# Minibinder mutations against ribosomal protein uS8m

The target is uS8m, a protein of the small subunit of the mitochondrial ribosome, from Dothideomycetes fungi. The sequence used here may cover just one domain.

Target sequence: MSLVNLAHVCSHMQNASLARLGLTSVPLSKLHLSLSLLLQKQGFLSTVTLGGPTPPAKLLPPTHSDDAPSASSTTVQEAEHVTQQNRASRRLWLGMKYWDGEPVLRKMQLLSKPTKRIWLSSNELGEIVRGKDCKFVRGLRQVGECIFVSTDKGIMEARECVERKIGGQVLCRVW

The binder is a helical minibinder of 65 residues.

Starting sequence: GGEEEEREREFRKLLMILITLYEYLKMSPEEAPKFVFEIADILGIDEEVAERAVKEFLKYVRENQ

Here is the predicted structure of the unmutated complex.
């Protein structure tokens, strides 16, 4: 189920890069938030912001506790308002990066599918990071190429998995 | 100095994420803090800053019940 949504995100991000969009959006979820922040950390995205169905001009409500529950938060708490936001929806707005006219994020490929989940140990991810193929997963061979893994400790990039000696379900490859 | 301003920005970011998880993703006040520690780890934010954000978030939750 979440892998079906991730497949759509992967396709969407590739289409956004092909279209040379500066800003695009994906549905808000725990998986998508974690992955988007990791993509930003790895240099694929410039910004990750929360917003509604329209591109944000100035997004986040004041984060100070005195201001956080302001009128905008109150208006969103209504069930019908939340439903409209979800259908029309709360979204993650992602800033795309370009270098000399070419997209920094060129490809985003789902590796585990709903019908075939790929699980790698930290040792197996070590082989992948060194460029060796393992369990039908091609090793990393390009500069900046990343694989993201769902672990018991959250979503991590493959190199971090090796460092922390933890394995997990392989989600996607990004280059 | 600049380090205190950076920690304040990090605190605000984590608090905003917590409120979003609670208000928009409808996470419980017990689940959202656990997830924000995962987010802080991704962002390289000190655990002390994350703990501060959770404390303020729980205060927000109590005031908005």
């Amino acid at each position: 189920m979440s892998l079906v949504n991730l497949a759509h995100v992967c396709s969407h991000m590739q289409n956004a890069s092909l279209a040379r969009l500066g800003l695009t959006s994906v549905p808000l979820s725990k998986l998508h938030l974690s992955l988007s922040l990791l993509l930003q950390k790895q240099g694929f995205l410039s910004t990750v912001t929360l917003g509604g169905p329209t591109p944000p001009a100035k997004l986040l409500p004041p984060t100070h506790s005195d201001d956080a529950p302001s009128a905008s938060s109150t208006t969103v708490q209504e069930a019908e308002h939340v439903t409209q936001q979800n259908r029309a929806s709360r979204r993650l707005w992602l800033g795309m990066k370009y270098w000399d006219g070419e997209p920094v994020l060129r490809k985003m490929q789902l590796l585990s599918k709903p019908t075939k989940r790929i699980w790698l140990s930290s040792n197996e991810l070590g082989e992948i990071v060194r460029g060796k193929d393992c369990k039908f997963v091609r090793g990393l061979r390009q500069v900046g190429e990343c694989i993201f893994v769902s672990t018991d400790k959250g979503i991590m990039e493959a190199r971090e998995c090796v460092e922390r000696k933890i394995g997990g379900q392989v989600l996607c490859r990004v280059w | 100095g600049g380090e205190e301003e950076e920690r304040e920005r990090e605190f605000r970011k984590l608090l905003m994420i917590l409120i979003t998880l609670y208000e928009y993703l409808k996470m419980s006040p017990e689940e959202a803090p656990k997830f924000v520690f995962e987010i802080a780890d991704i962002l390289g934010i000190d655990e002390e800053v994350a703990e501060r954000a959770v404390k303020e978030f729980l205060k927000y939750v109590r005031e908005n019940q």

The site centres on a target helix bearing Lys30, Leu33, Ser34, Leu37, Leu38 and Lys41. To one side lie Leu28, Ser29, the strand residue Leu50 and a loop carrying Arg87 and Arg90. To the other are Lys153, Gly154, Ile155 and a helix with Glu160 and Arg164.

All structures and binding effects described here are computed, not measured. Each trial mutates the working design, meaning the best one so far, and is compared with it. Mutations are always in the binder.

## Trial 1: Phe35Met

With Phe35Met, in helix 2, the design is predicted to bind far worse. The original ring rests against target Lys30, whereas the methionine variant cannot be placed reliably on the target. Lysine has a long hydrocarbon stem beneath its charge, and a flat, rigid ring may cover it better than a flexible chain does. Phe35 stays.

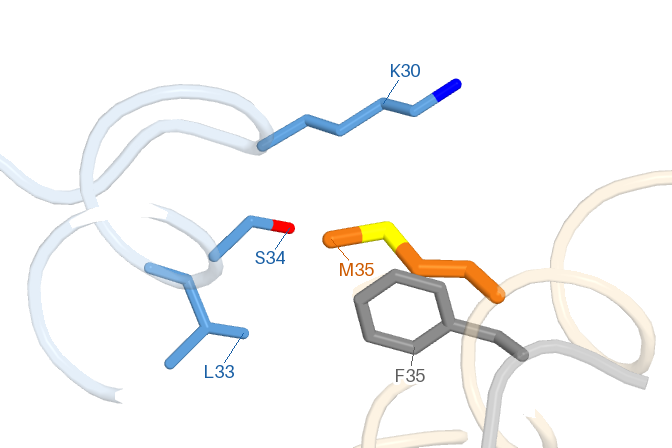
Phe35Met beside target Lys30, Leu33 and Ser34, with the old side chain in gray, the new one in orange and target residues in blue. In every panel, a dashed line is a polar contact in that particular model; the description keeps to bonds found in a majority of the models.

## Trial 2: Ile19Ala and Leu25Tyr

Predicted affinity decreases when Ile19Ala and Leu25Tyr are made together in helix 1. Leu25 lies against target Leu28 and Ser29, but the tyrosine only grazes Leu28. The binder shifts, bringing its Tyr24 against target Val82 and Arg87. Position 19 has no lasting target contact in either form, though alanine could weaken the binder's own packing. Either mutation may be responsible, and both are dropped.

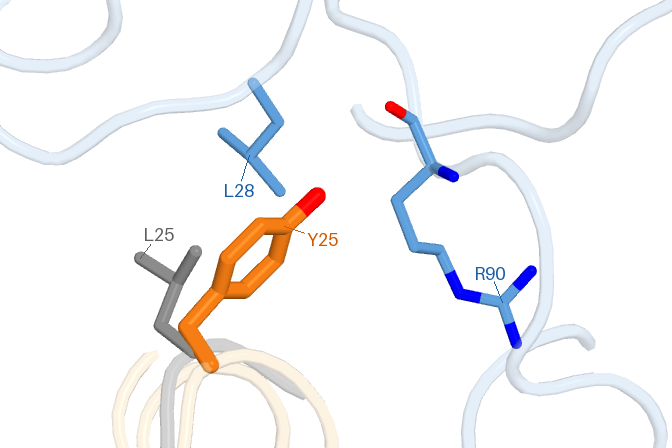
Leu25Tyr near target Leu28 and Arg90, with the old binder overlaid on the new pose.

## Trial 3: Glu56Ser

Glu56Ser, in helix 3, leaves predicted affinity about the same. Neither side chain holds a contact with the target. The pose moves and binder Glu38 meets target Lys153 and Gly154, with no evident benefit. The working design keeps Glu56.

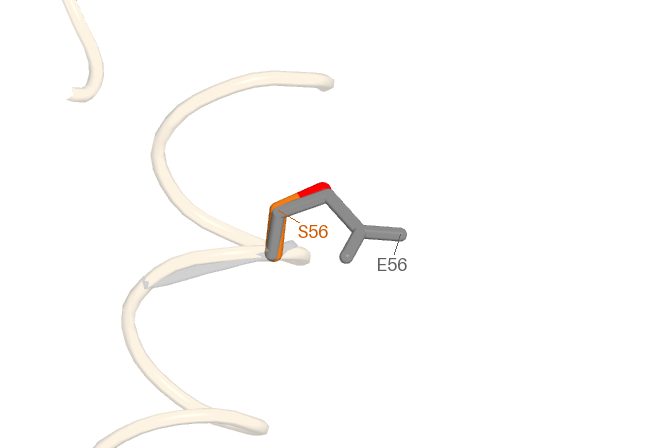
Glu56Ser, with the old binder overlaid on the new pose and no target residue close enough to draw.

## Trial 4: Glu31Arg

Reversing a charge in helix 2 with Glu31Arg brings a large predicted loss. The pose shifts, but neither residue steadily touches the target, so contacts do not explain the result. One possibility is repulsion between the arginine and nearby target Lys30. The mutation is discarded.

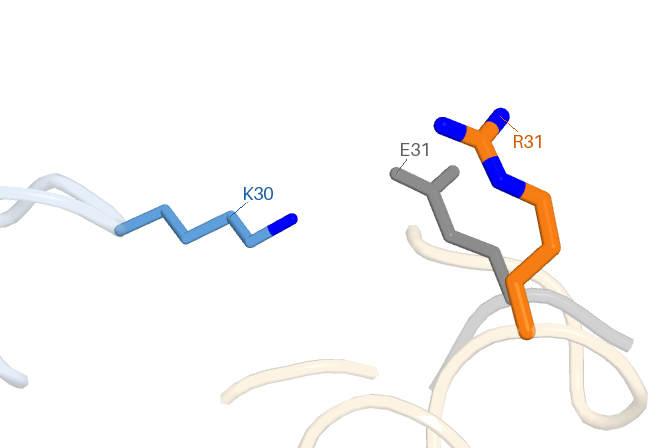
Glu31Arg and target Lys30.

## Trial 5: Arg12Leu and Ile17Glu

The helix 1 pair Arg12Leu and Ile17Glu is predicted to bind far worse. Beforehand, Arg12 only brushes target Thr63, and Ile17 only brushes target Leu33. Afterwards, no dependable binding arrangement emerges. A carboxylate beside the target's leucines could be costly to bury, but its effect cannot be separated from that of Arg12Leu. Neither is kept.

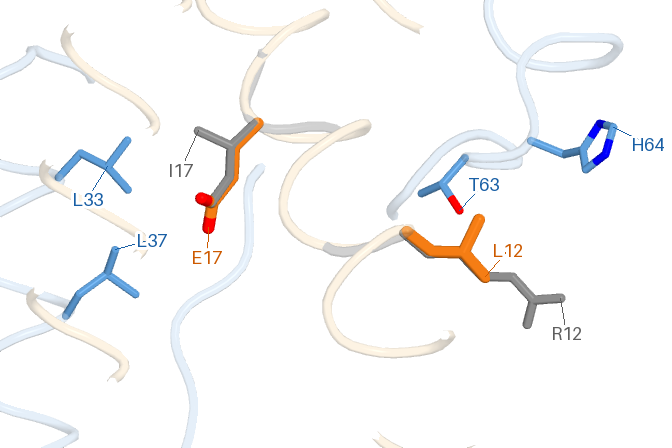
Arg12Leu and Ile17Glu superimposed on the earlier pose, with target Leu33, Leu37, Thr63 and His64.

## Trial 6: Ile42Trp

Predicted affinity decreases sharply with Ile42Trp, in helix 2. Isoleucine nestles among target Ser34, Leu37 and Leu38, and forms a backbone hydrogen bond to target Lys41. With tryptophan, the binder's placement becomes uncertain. Both side chains are hydrophobic, so the likely problem is fitting a bulky double ring into this space. Ile42 is retained.

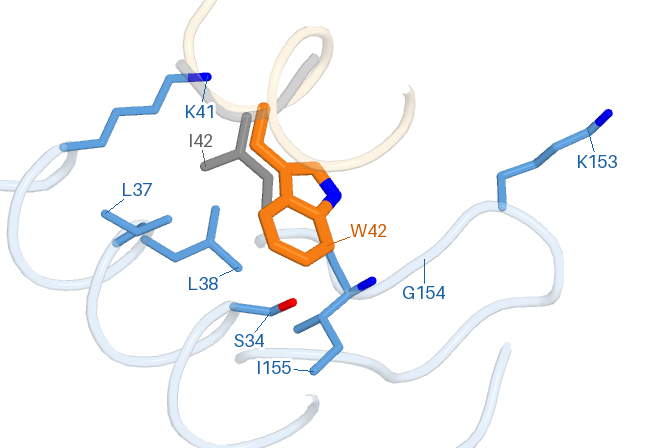
Ile42Trp superimposed on the earlier pose, among target residues including Ser34, Leu37, Leu38 and Lys41.

## Trial 7: Tyr60Val

Tyr60Val, in helix 3, gives a predicted loss and is set aside. The binder moves, yet neither residue has a persistent target contact to account for the change. The tyrosine may help support the binder's own fold.

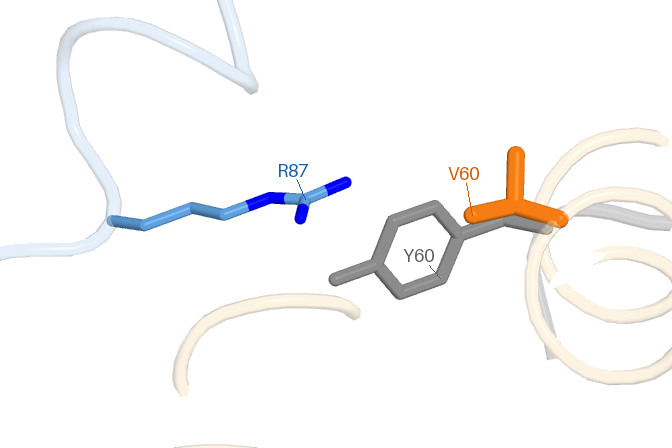
Tyr60Val and target Arg87, with the old binder overlaid on the new pose.

## Trial 8: Lys13Glu and Phe35Met

Combining Lys13Glu in helix 1 with Phe35Met produces a large predicted loss. Lys13 has no regular target partner, while Phe35 covers target Lys30, and the double mutant finds no reliable pose. Phe35Met alone behaves this way in trial 1, so all that can be said of Lys13Glu is that it offers no rescue. Both are dropped.

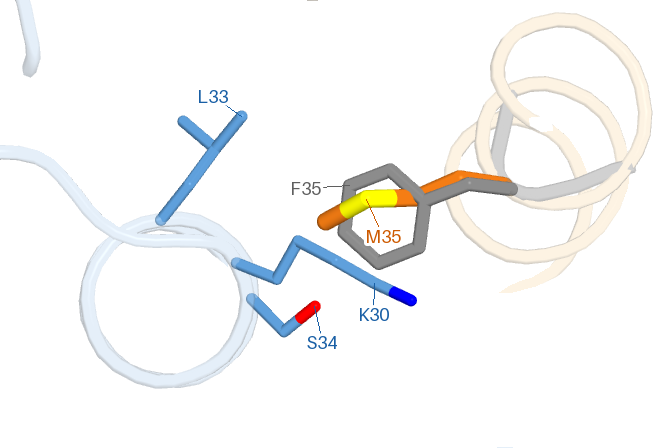
Phe35Met superimposed on the earlier pose, with target Lys30, Leu33 and Ser34.

## Trial 9: Phe35Leu

The Phe35Leu variant is predicted to bind worse. Leucine does not maintain the ring's contact with target Lys30, and as the pose shifts, binder Ile42 parts from target Ser34. Binder Tyr24 reaches target Arg87, but binder Lys26 also comes near that arginine, putting two positive charges together. Hydrophobicity alone seems insufficient at position 35, which remains phenylalanine.

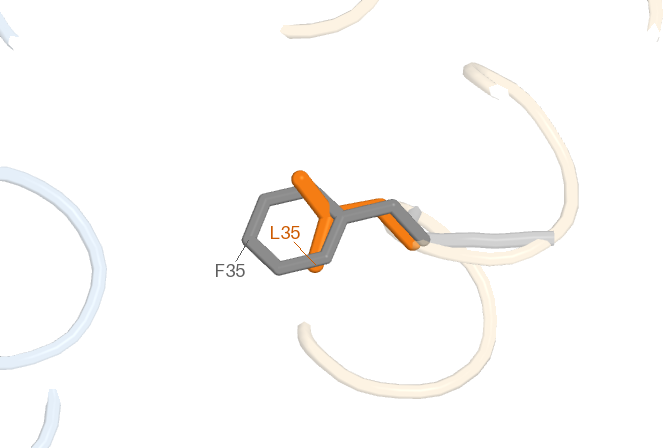
Phe35Leu, with the old binder overlaid on the new pose and no target residue within drawing range.

## Trial 10: Tyr24Asp and Gly44Asp

Predicted affinity increases with Tyr24Asp, in helix 1, and Gly44Asp, in the loop after helix 2. Tyr24 leans on target Arg90; aspartate preserves that contact and adds a salt bridge. Where Gly44 has no stable contact, Asp44 forms a salt bridge with target Lys41. The pose also adjusts, bringing binder Met16 against target Ala79.

Each new carboxylate meets a positive charge bordering the target's leucine patch, although this trial alone cannot divide the credit. Both mutations enter the working design.

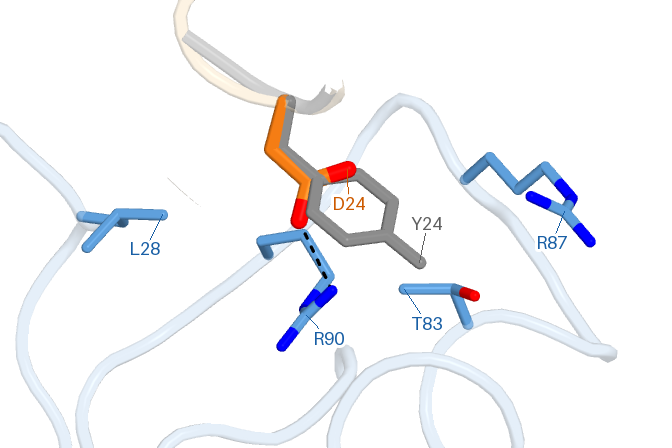
Tyr24Asp with target Leu28, Thr83, Arg87 and Arg90, the old binder overlaid on the new pose.

## Trial 11: Asp24Tyr

Restoring tyrosine with Asp24Tyr makes little difference to predicted binding. The salt bridge to target Arg90 disappears, and in a shifted pose the ring lies against target Leu28, Ser89 and Arg90. Broader packing apparently substitutes for the charge pair. Since this variant still carries Asp44, the result points to Gly44Asp as the main source of the predicted gain in trial 10. The working design keeps both aspartates.

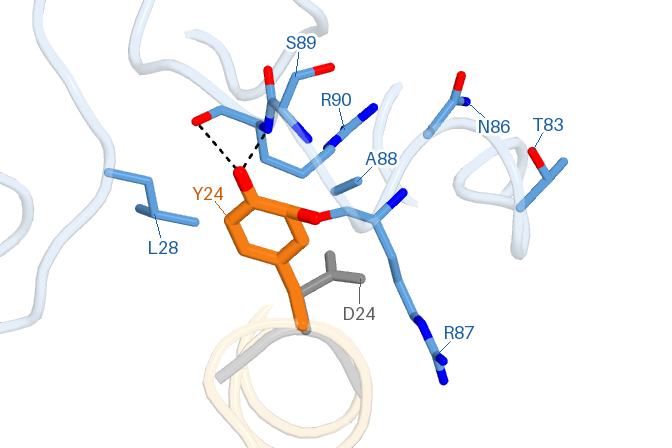
Asp24Tyr among target residues including Leu28, Arg87, Ser89 and Arg90.

## Trial 12: Phe35Ser and Ile42Arg

Together, Phe35Ser and Ile42Arg greatly decrease predicted affinity. Ser35 hydrogen-bonds to target Lys30 in place of the ring's packing. Arg42 retains the backbone hydrogen bond to target Lys41 but leaves Ser34, Leu37 and Leu38. It reaches instead to target Met156 and Glu160, forming a salt bridge with the latter and a hydrogen bond to the Lys153 backbone, while approaching the like charge of Arg164.

In the altered pose, binder Lys13, Ile17 and Thr20 gain contacts with target Gln40, Leu37 and Leu28 respectively, and binder Ile39 loses target Leu37. The new interactions seem unable to replace hydrophobic packing along the target helix. Neither mutation is kept.

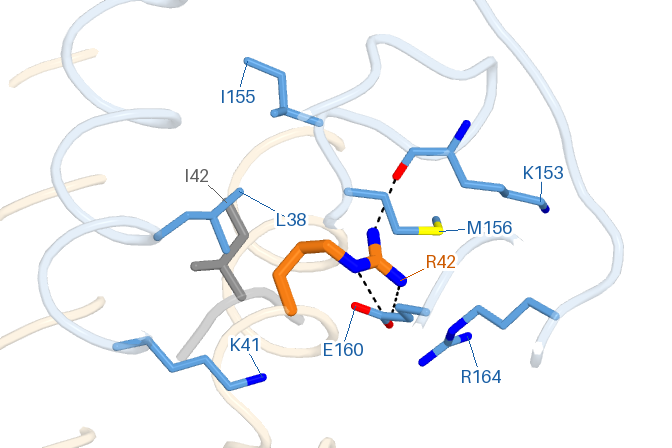
Ile42Arg among target residues including Leu38, Lys41, Lys153, Met156, Glu160 and Arg164.

## Trial 13: Thr20Met

Thr20Met, in helix 1, is predicted to bind worse. Threonine touches target Leu50, and methionine reaches both Leu50 and Leu28. However, the binder shifts and its Met16 separates from target Ala79. The longer side chain may push the helix out of a better position, and Thr20 stays.

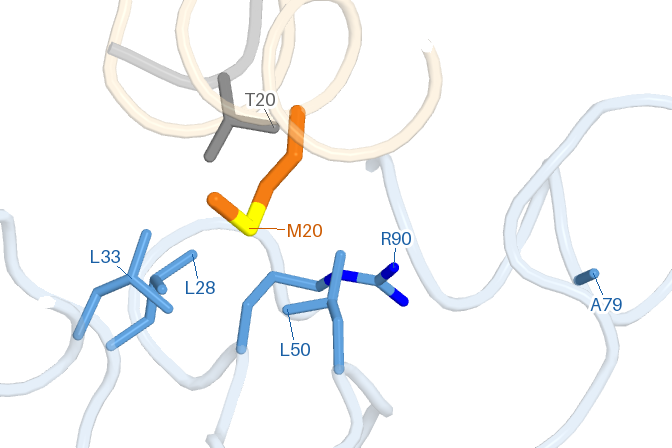
Thr20Met with target Leu28, Leu33, Leu50, Ala79 and Arg90.

## Trial 14: Met16Glu

Met16Glu, also in helix 1, yields a predicted gain. Methionine contacts target Ala79, whereas glutamate, after a shift in pose, lies against target Leu50. No salt bridge appears, so the contacts give no clear explanation. Glutamate may lay its short hydrocarbon stem on the leucine while leaving its charge in water. Glu16 joins the working design.

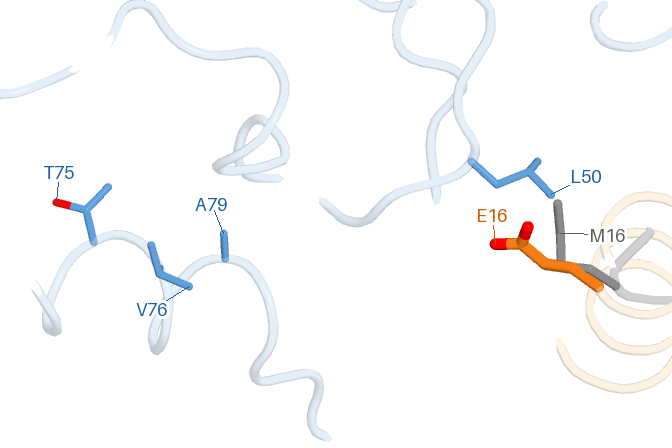
Met16Glu with target Leu50, Thr75, Val76 and Ala79.

## Trial 15: Ile17Ala and Asp44Trp

A large predicted loss follows Ile17Ala and Asp44Trp. In the working design, Ile17 lightly touches target Leu33 and Leu50, and Asp44 pairs with target Lys41. The variant has no well-defined pose. Tryptophan cannot make that salt bridge, and alanine removes hydrophobic bulk near the leucines, so either could contribute. Both are rejected.

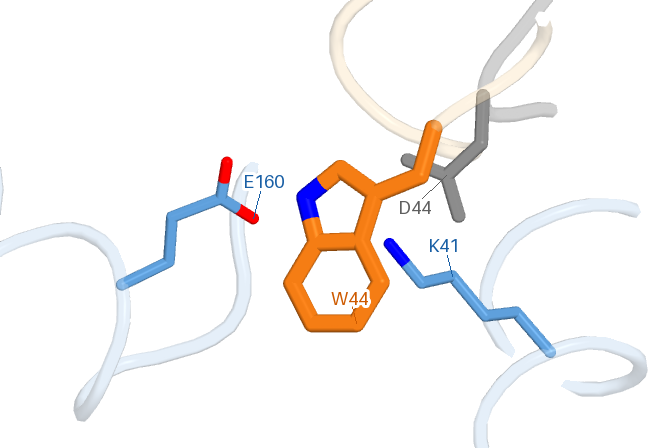
Asp44Trp with target Lys41 and Glu160.

## Trial 16: Glu31Gln

Predicted affinity is essentially unchanged by Glu31Gln. In the current working design, Glu31 forms a salt bridge with target Lys30, while glutamine makes no consistent contact. The bridge therefore appears dispensable. Taken with trial 4, on an earlier design, this suggests that avoiding a positive charge here matters more than supplying a negative one. Glu31 remains.

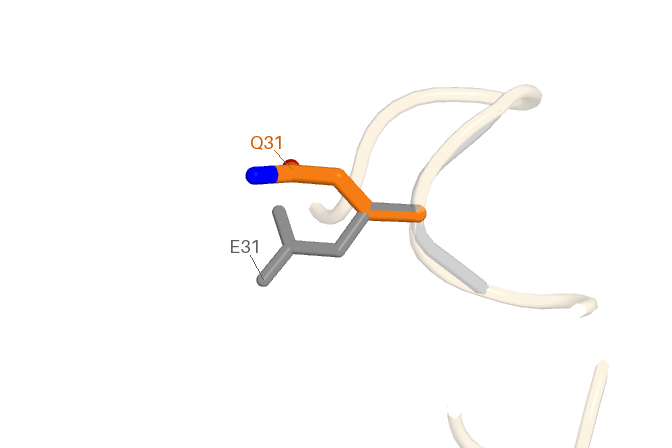
Glu31Gln, with the old binder overlaid on the new pose and no target residue near enough to show.

## Trial 17: Leu21Phe

With Leu21Phe, in helix 1, the design is predicted to bind better. Leucine has no sustained target contact, but the phenylalanine ring reaches target Leu28, Ser29, Lys30 and Leu33. Binder Ile17 and Phe35 also settle against target Leu33, and binder Glu38 meets target Gly154, while binder Leu25 gives up target Ser29. The larger ring plausibly fills a gap, letting both binder helices close around that part of the target. Phe21 is carried forward.

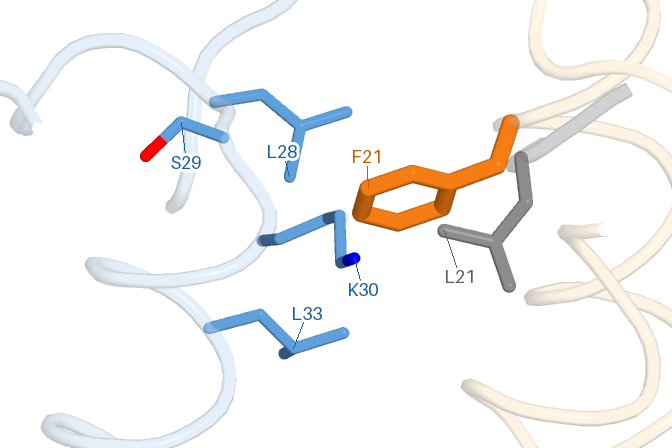
Leu21Phe with target Leu28, Ser29, Lys30 and Leu33.

## Trial 18: Phe35Asp

Phe35Asp decreases predicted affinity by a wide margin. Phenylalanine now spans target Lys30 and Leu33. Aspartate still touches Lys30 and forms a salt bridge with it, but loses Leu33. Binder Phe21 also comes away from target Leu28, Ser29 and Lys30, although binder Leu25 regains Ser29. The ring at position 35 seems to support neighbouring packing in a way that a charge pair cannot, and it is retained.

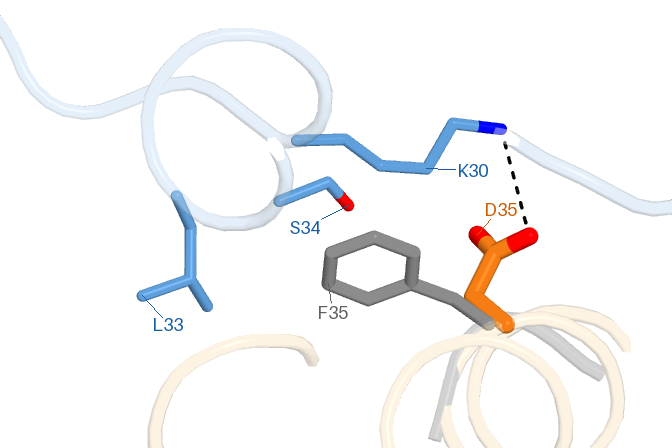
Phe35Asp with target Lys30, Leu33 and Ser34.

## Trial 19: Ile42Thr

The Ile42Thr variant is predicted to bind far worse. Threonine preserves the contact with target Leu38 and the backbone hydrogen bond to Lys41, but no longer reaches Ser34 or Leu37. Binder Ile39 also loses target Leu33. Threonine branches like isoleucine but is smaller and polar, so together with the tryptophan result, this suggests a need for both the appropriate size and a nonpolar surface. Ile42 stays.

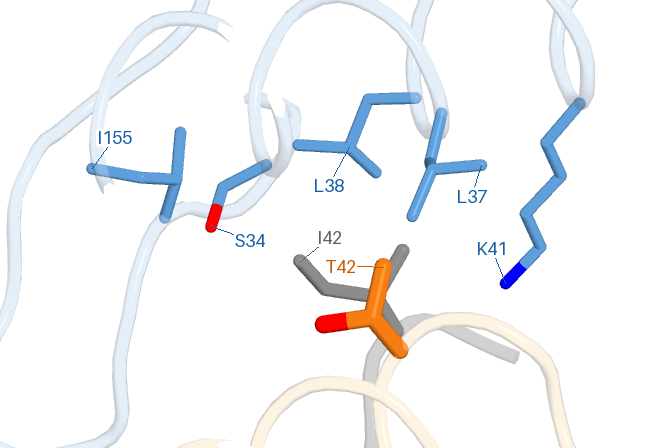
Ile42Thr with target Ser34, Leu37, Leu38, Lys41 and Ile155.

## The final design

The best design overall is the one from trial 17, carrying Met16Glu, Leu21Phe, Tyr24Asp and Gly44Asp. It is predicted to bind far better than the starting design, and its interface is modelled with confidence.

Final sequence: GGEEEEREREFRKLLEILITFYEDLKMSPEEAPKFVFEIADILDIDEEVAERAVKEFLKYVRENQ

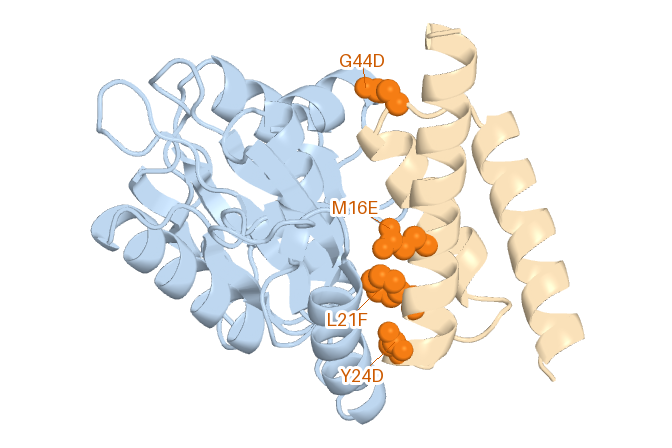
The whole final complex, with the target in pale blue, the binder in pale orange and side chains that differ from the start as orange spheres.

## What this target wants from a binder

The predictions favor closely fitted hydrophobic side chains along the target helix from Lys30 to Leu38. Binder Phe21 and Phe35 supply aromatic rings against target Lys30 and Leu33, while binder Ile42 supplies a medium-sized nonpolar group among target Ser34, Leu37 and Leu38. Binder Ile17, Leu25, Met27, Ile39 and Leu43 extend this surface, though none is tested on its own.

Around that core, the predictions favor acidic residues, particularly Asp44 opposite target Lys41 and, for less clear reasons, Glu16 beside target Leu50. Binder position 24 accepts either aspartate or tyrosine against target Arg90, and position 31 accepts glutamate or glutamine. Position 20 does better with compact threonine than with methionine.

The predictions argue against replacing the ring at position 35, even with leucine or methionine, and against a bulky or polar residue at 42 or arginine at 31. Shrinking Tyr60 to valine also carries a predicted cost, despite its lack of target contact. In these models, new salt bridges do not compensate for lost packing at the centre of the interface.